# Mutating a minibinder against a tetratricopeptide repeat protein

The target was a tetratricopeptide repeat protein from Gammaproteobacteria.

Target sequence: MSAPHLVVDKQAAEQGDSSAQNELGVRYADGEDVPQNDRIAAIWLRKAAEQGNPSAHLNLGGVYERGQGVPQDYKLAYVWYSIATANGTIFGKTSQDNVAKKLTPAELAAAQTLAAQYFEKYQPKQ

Starting binder sequence: MTVEEGKALKDRVRKAHEAKVLAVQASGKLGEDEKERAESRGIDDVLRKFAKIDRLIREAAAQ

Co-folded model of the target and the binder:
């Protein structure tokens, strides 16, 4: 049922390791060594993103863009992609621009306001 | 896998994706929405590979 590296990854993720949280989220999204589960994936990816993990910002943006385990939400996708862009994360700008095209001007303005708040709150811890 | 080997592999993965994006754009065969979806799927694939590379680096450091 569980592989040894999965047990170690889960323990690290539960102890707050954001790299392990991102990796565990991806495992659940793909069903690697666990039954595939988008809802569990989104939970772990959010935990990593809230700790400032750069890959998790992009992964969580993708989760909202496609509604994987959460209701599809282009505004939240824009928010997480914007954080990735501001931190210089690869693909951030491309992903941000693509979802911006799907927002009304009012939605985009709201998303930009929220992105500024999230950027300040969810920076990598030193 | 070392951190430096992981960085090199990630760079190769990124460059392969960029080459695919350029080839799709140059072909002219897809509409704008189809190009965006293909690029988004490609980005997802890159991120899955990055997560696996990070895991291999972490597992090697634990030995």
């Amino acid at each position: 049922m569980s592989a040894p590296h999965l047990v170690v990854d889960k323990q690290a993720a539960e102890q707050g390791d954001s790299s392990a949280q991102n990796e565990l989220g991806v495992r659940y999204a793909d069903g690697e060594d666990v039954p595939q589960n988008d809802r569990i994936a989104a939970i772990w990816l959010r935990k990593a993103a809230e700790q400032g993990n750069p890959s998790a910002h992009l992964n969580l943006g993708g989760v909202y863009e496609r509604g994987q385990g959460v209701p599809q939400d282009y505004k939240l996708a824009y928010v997480w992609y914007s954080i990735a862009t501001a931190n210089g994360t690869i693909f951030g700008k491309t992903s941000q621009d693509n979802v911006a095209k799907k927002l009304t001007p009012a939605e985009l303005a709201a998303a930009q306001t929220l992105a500024a708040q999230y950027f300040e709150k969810y920076q990598p811890k030193q | 896998m070392t951190v430096e080997e992981g960085k090199a592999l990630k760079d190769r993965v990124r460059k392969a994706h960029e080459a695919k994006v350029l080839a799709v754009q140059a072909s002219g065969k897809l509409g704008e929405d189809e190009k965006e979806r293909a690029e988004s799927r490609g980005i997802d694939d890159v991120l899955r590979k990055f997560a696996k590379i990070d895991r291999l680096i972490r597992e090697a450091a634990a030995q």

All structures and effects below were computed by comparing predicted interfaces, and none was measured.

## Mutant 1: R14Y and S40A

The starting binder had no reliable pose, so neither Arg14 (helix 1) nor Ser40 (helix 2) had assignable contacts. The R14Y/S40A variant was predicted to bind less tightly than this parent sequence. It also lacked a clear placement, leaving the loss unexplained.

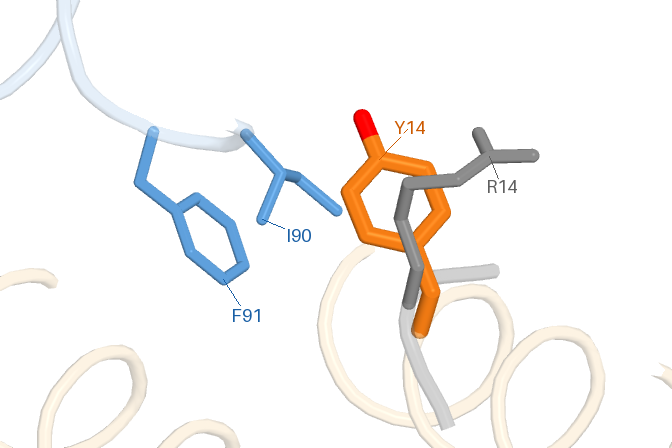
R14Y near target Ile90 and Phe91, with the old side chain gray, the new one orange and target residues blue. Each close-up shows one of several predicted models, with close polar atoms joined by dashes; some don't hold up in repeat predictions, and the text doesn't count them.

## Mutant 2: R14Q and E39H

Binder Arg14 and Glu39 (helix 2) likewise had no defined partners. R14Q with E39H gave a predicted improvement and became the parent sequence. Gln14 rested against target Ile90, while His39 met target Thr94 and hydrogen-bonded to Ser95. Either mutation could have helped settle the binder.

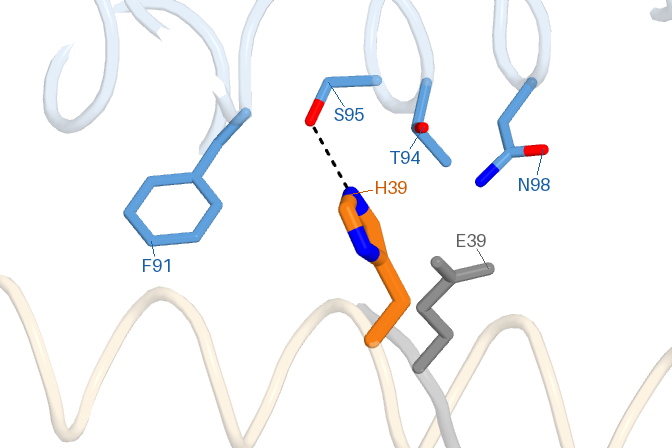
E39H beside target Phe91, Thr94, Ser95 and Asn98.

## Mutant 3: E18W

Binder Glu18, in helix 1, made no consistent target contact. After E18W, predicted binding was far looser and the pose became uncertain. The bulky indole may have crowded the interface, although no lost Glu18 contact explained the drop.

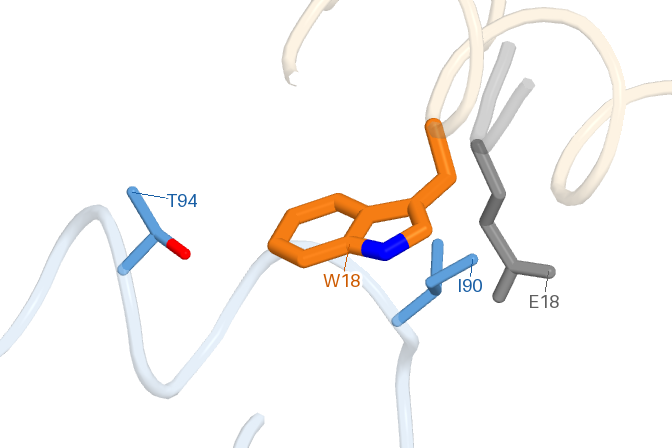
E18W near target Ile90 and Thr94.

## Mutant 4: E18I and L47I

Binder Glu18 had no regular partner, whereas Leu47 in helix 2 lay against target Ser55, Leu58 and Asn59. The E18I/L47I variant was predicted to bind much less tightly than the parent sequence. No dependable pose remained. Isoleucine branches nearer the backbone than leucine and may have fitted poorly at 47, but E18I could also have contributed.

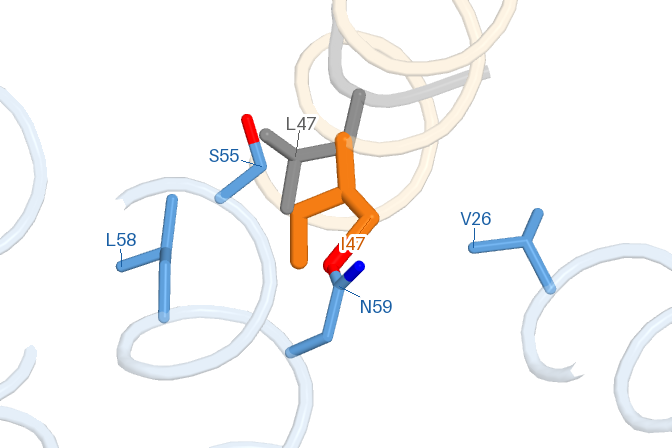
L47I with target Val26, Ser55, Leu58 and Asn59.

## Mutant 5: G6L

Binder Gly6, early in helix 1, had no lasting target contact. G6L yielded a better binder in the prediction and was carried forward. Leu6 stayed off the interface too, but binder Phe50 now met target Phe91, and binder Arg58 hydrogen-bonded to the backbone of target Ser19. Leucine favors helices more than glycine does, so it may have steadied the fold.

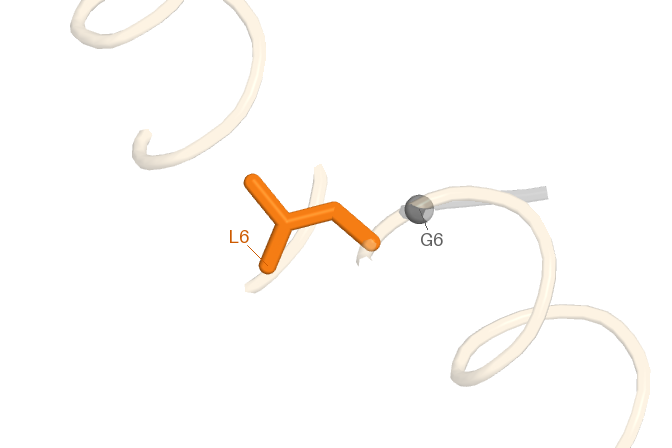
G6L, with no target residue close enough to draw.

## Mutant 6: L47M

Binder Leu47 contacted target Ser55, Leu58 and Asn59. After L47M, modelled binding weakened sharply and the binder lost its defined placement. Methionine is also hydrophobic, so the site probably depended on leucine's particular shape.

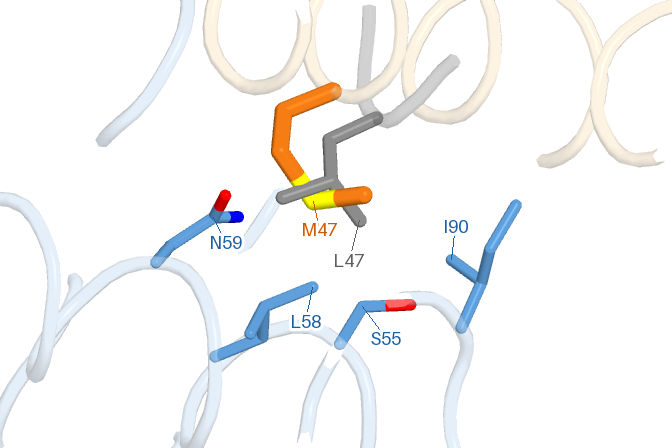
L47M among target Ser55, Leu58, Asn59 and Ile90.

## Mutant 7: H39E and G42I

Binder His39 touched target Thr94 and hydrogen-bonded to Ser95, while Gly42 in helix 2 had no steady partner. The H39E/G42I variant was predicted to bind far more tightly and became the parent sequence.

The restored Glu39 kept the Thr94 contact and hydrogen-bonded to target Asn98. Ile42 formed no persistent target contact. In helix 1, Gln14 left target Ile90, Glu18 gained target Phe91, and Val21 gained both. Replacing a mid-helix glycine may have firmed up the binder, but the two mutations were not separated.

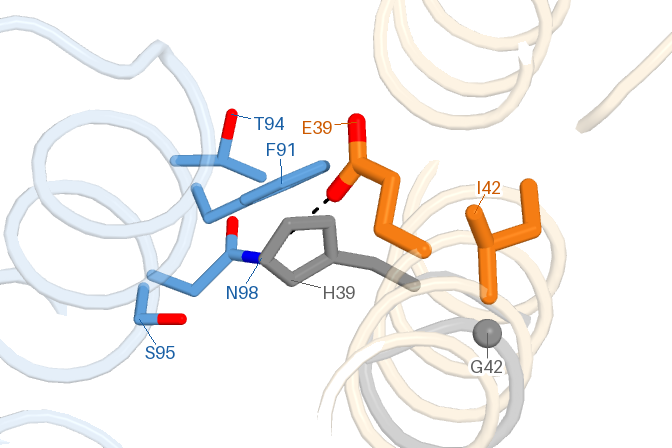
H39E and G42I with target Phe91, Thr94, Ser95 and Asn98.

## Mutant 8: E36S and K52Q

In helix 2, binder Glu36 leaned on target Asn98 and Lys52 grazed target Glu32. E36S with K52Q was computed to be on par with the parent sequence, which was retained. Ser36 hydrogen-bonded to Asn98, and Gln52 had no steady contact. Neither original side chain seemed essential.

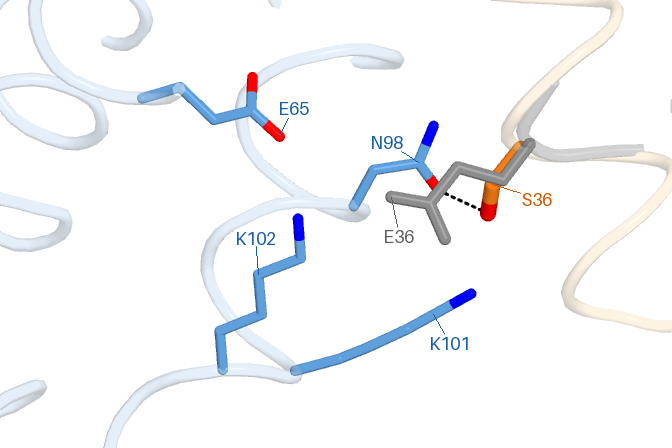
E36S near target Glu65, Asn98, Lys101 and Lys102.

## Mutant 9: I43G and R55Y

In helix 2, binder Ile43 packed against target Phe91 and Thr94. Arg55 lay against target His5 and Glu23 and formed a salt bridge with the latter, despite the nearby positive charge of target Arg27. After I43G and R55Y, predicted binding was much weaker, with no reliable pose. Losing hydrophobic packing, losing the salt bridge or putting glycine in a helix could each have been responsible.

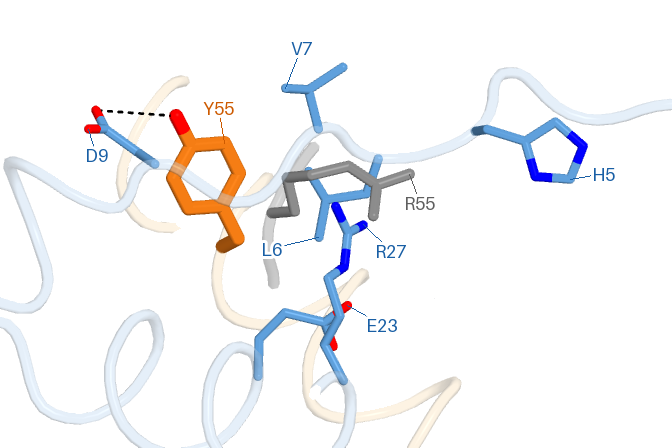
R55Y near target His5, Asp9, Glu23 and Arg27.

## Mutant 10: K52I

Binder Lys52 only brushed target Glu32. The K52I variant was predicted to bind about as tightly as the parent sequence and was not kept. Ile52 found no regular partner, suggesting that this peripheral charge contributed little.

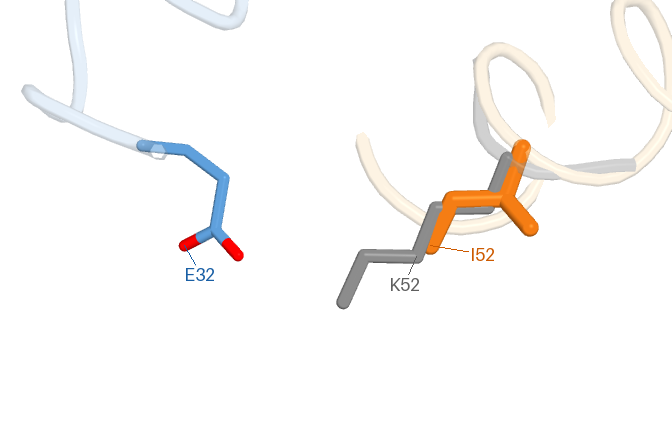
K52I beside target Glu32.

## Mutant 11: Q14E

Binder Gln14 now rested on target Phe91. Q14E left the predicted affinity level with that of the unchanged parent sequence. Glu14 kept the contact, probably because the two side chains are nearly identical in shape.

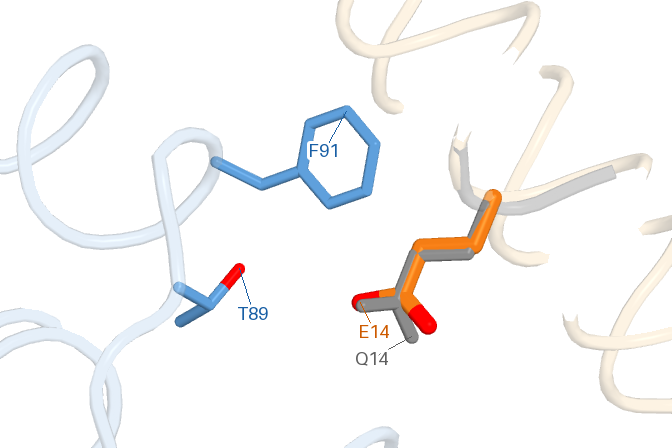
Q14E with target Thr89 and Phe91.

## Mutant 12: F50Y

Binder Phe50, in helix 2, packed against target Phe91. After F50Y, the binder was expected to bind much as before, and the parent sequence stayed. Tyr50 only skimmed target Ser55 and Phe91, so close ring packing here appeared dispensable.

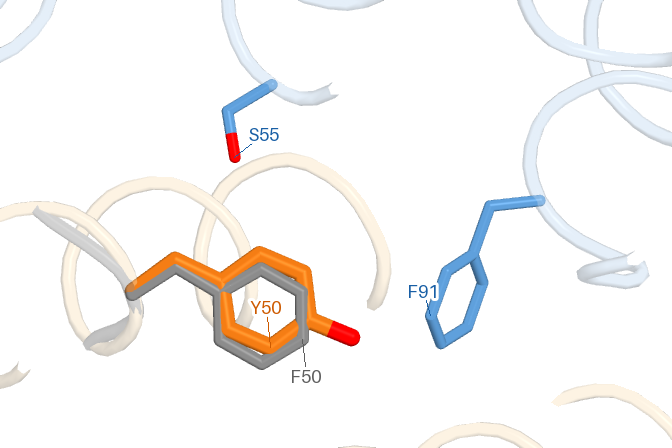
F50Y beside target Ser55 and Phe91.

## Mutant 13: V46W and R58Y

In helix 2, binder Val46 touched target Phe91. Arg58 formed salt bridges with target Asp9 and Glu23, hydrogen-bonded to Ser19, including its backbone, and lay against Ala20. The V46W/R58Y variant was predicted to bind less tightly than the parent sequence.

Trp46 reached target Leu58, Ile90 and Phe91, while Tyr58 met target Val8 and Ala12. Binder Gln14 regained target Ile90, but Val21 and Leu22 lost it, and binder Gln25 lost its hydrogen bond to target Thr94. The added packing apparently could not offset the missing polar network and the altered helix 1 contacts.

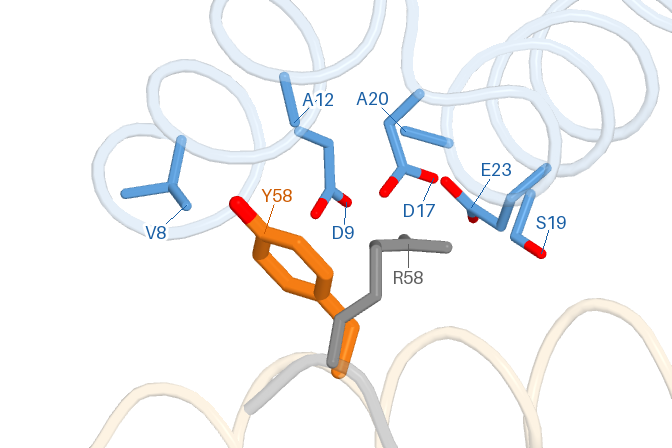
R58Y near target Val8, Asp9, Ala12, Ser19, Ala20 and Glu23.

## Mutant 14: E18K and L47N

Binder Glu18 lay across target Ile90 and Phe91, and Leu47 against target Ser55, Leu58 and Asn59. E18K with L47N made a far poorer binder in the prediction. Lys18 kept only Ile90, and Asn47 kept only Asn59, now with a hydrogen bond. Binder Gln14, Val21, Leu22 and Gln25 changed contacts as in mutant 13. A polar amide was probably a poor replacement for leucine's packing, though Lys18 may have shared the blame.

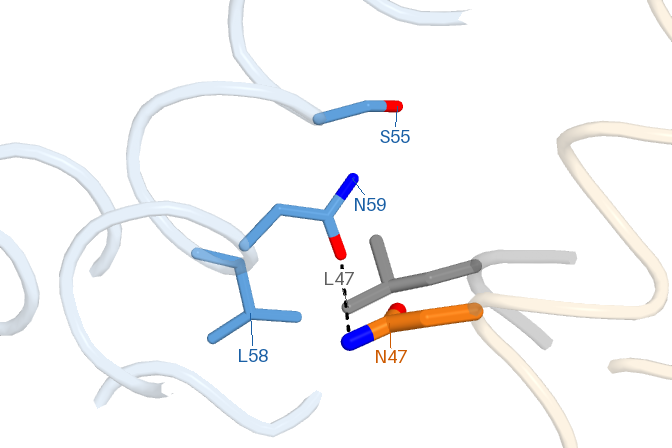
L47N with target Ser55, Leu58 and Asn59.

## Mutant 15: E39R and R55N

Binder Glu39 touched target Thr94 and hydrogen-bonded to Asn98, while Arg55 contacted target His5 and paired with Glu23. After E39R and R55N, computed binding was far looser.

Arg39 made only glancing contact with Thr94 and Asn98, and Asn55 touched Glu23 without a salt bridge. Binder Glu36 gained a hydrogen bond to Asn98, and the backbone of binder Lys52 gained one to Glu23, while helix 1 contacts changed as in mutant 13. The lost polar pairings were a plausible cause, but their shares were unresolved.

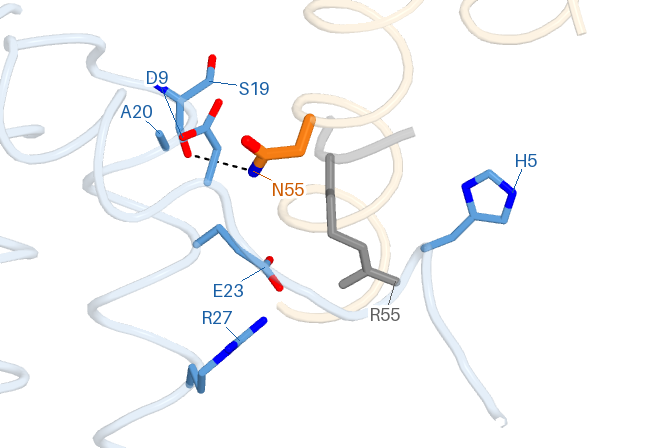
R55N near target His5, Asp9, Glu23 and Arg27.

## Mutant 16: Q14R and E36P

Binder Gln14 touched target Phe91, and Glu36 touched target Asn98. The Q14R/E36P variant was predicted to bind about as tightly as the parent sequence and was set aside. Arg14 met target Thr89 and Pro36 kept Asn98, while binder Glu32 lost its salt bridge to target Lys101. Both positions seemed tolerant in this background.

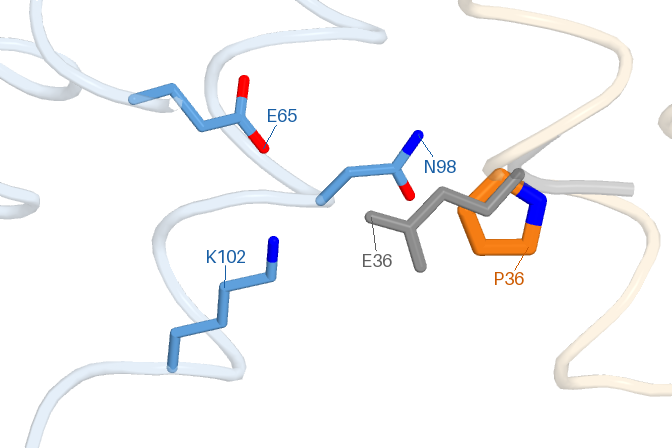
E36P near target Glu65, Asn98 and Lys102.

## Mutant 17: L47F and K52R

Binder Leu47 sat against target Ser55, Leu58 and Asn59, and Lys52 just reached target Glu32. L47F with K52R gave a poorer predicted binder than the parent sequence. Phe47 exchanged Asn59 for target Phe91, binder Ile43 gained target Leu58, and Arg52 formed a salt bridge with Glu32. Since position 52 had tolerated other changes, the larger ring at 47 was the likelier cause.

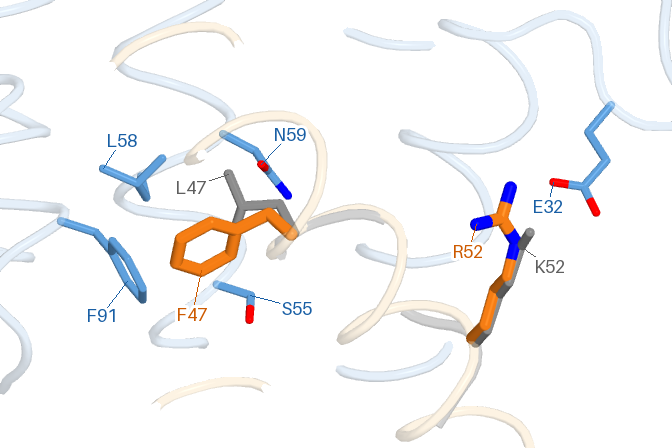
L47F and K52R with target Glu32, Ser55, Leu58, Asn59 and Phe91.

## What the predictions favored

The best design was mutant 7, which carried G6L, R14Q and G42I, with Glu39 restored. Its interface was confidently modelled, and it was predicted to bind far better than the starting binder.

Final binder sequence: MTVEELKALKDRVQKAHEAKVLAVQASGKLGEDEKERAESRIIDDVLRKFAKIDRLIREAAAQ

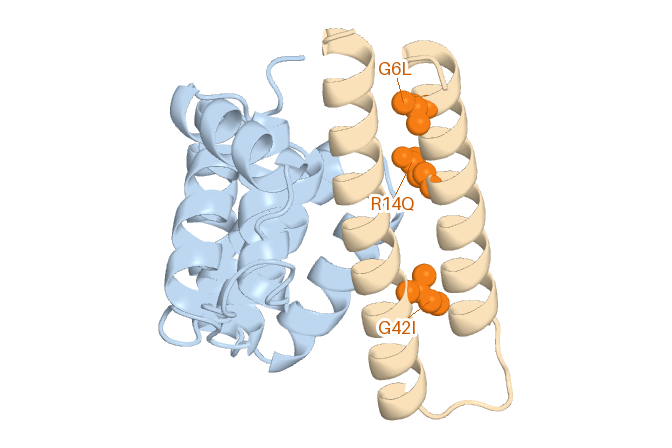
The final complex, with the target pale blue, the binder pale orange and side chains that differ from the start as orange spheres.

The predictions favored covering target Ile90 and Phe91. Binder Glu18, Val21 and Leu22 met Ile90, while Gln14, His17, Glu18, Val21, Ile43, Val46 and Phe50 surrounded Phe91. They also favored leucine at binder position 47, against target Ser55, Leu58 and Asn59. Every mutant replacing it fared worse, though only methionine was tested alone.

Around this core, the preferred design placed binder Arg55 and Arg58 at the acidic patch of target Asp9 and Glu23, and binder Gln25 and Glu39 in hydrogen bonds with target Thr94 and Asn98. The evidence for both arginines and Glu39 came from paired mutations. Binder Asp44 and Arg48 formed salt bridges with target Arg66 and Asp30, but were never varied.

Binder positions 14, 36, 50 and 52 tolerated some change, and gains accompanied the replacement of helical glycines away from the interface. The predictions argued against tryptophan at 18, reshaping Leu47 and, less certainly, stripping Ile43 or giving up the arginine salt bridges.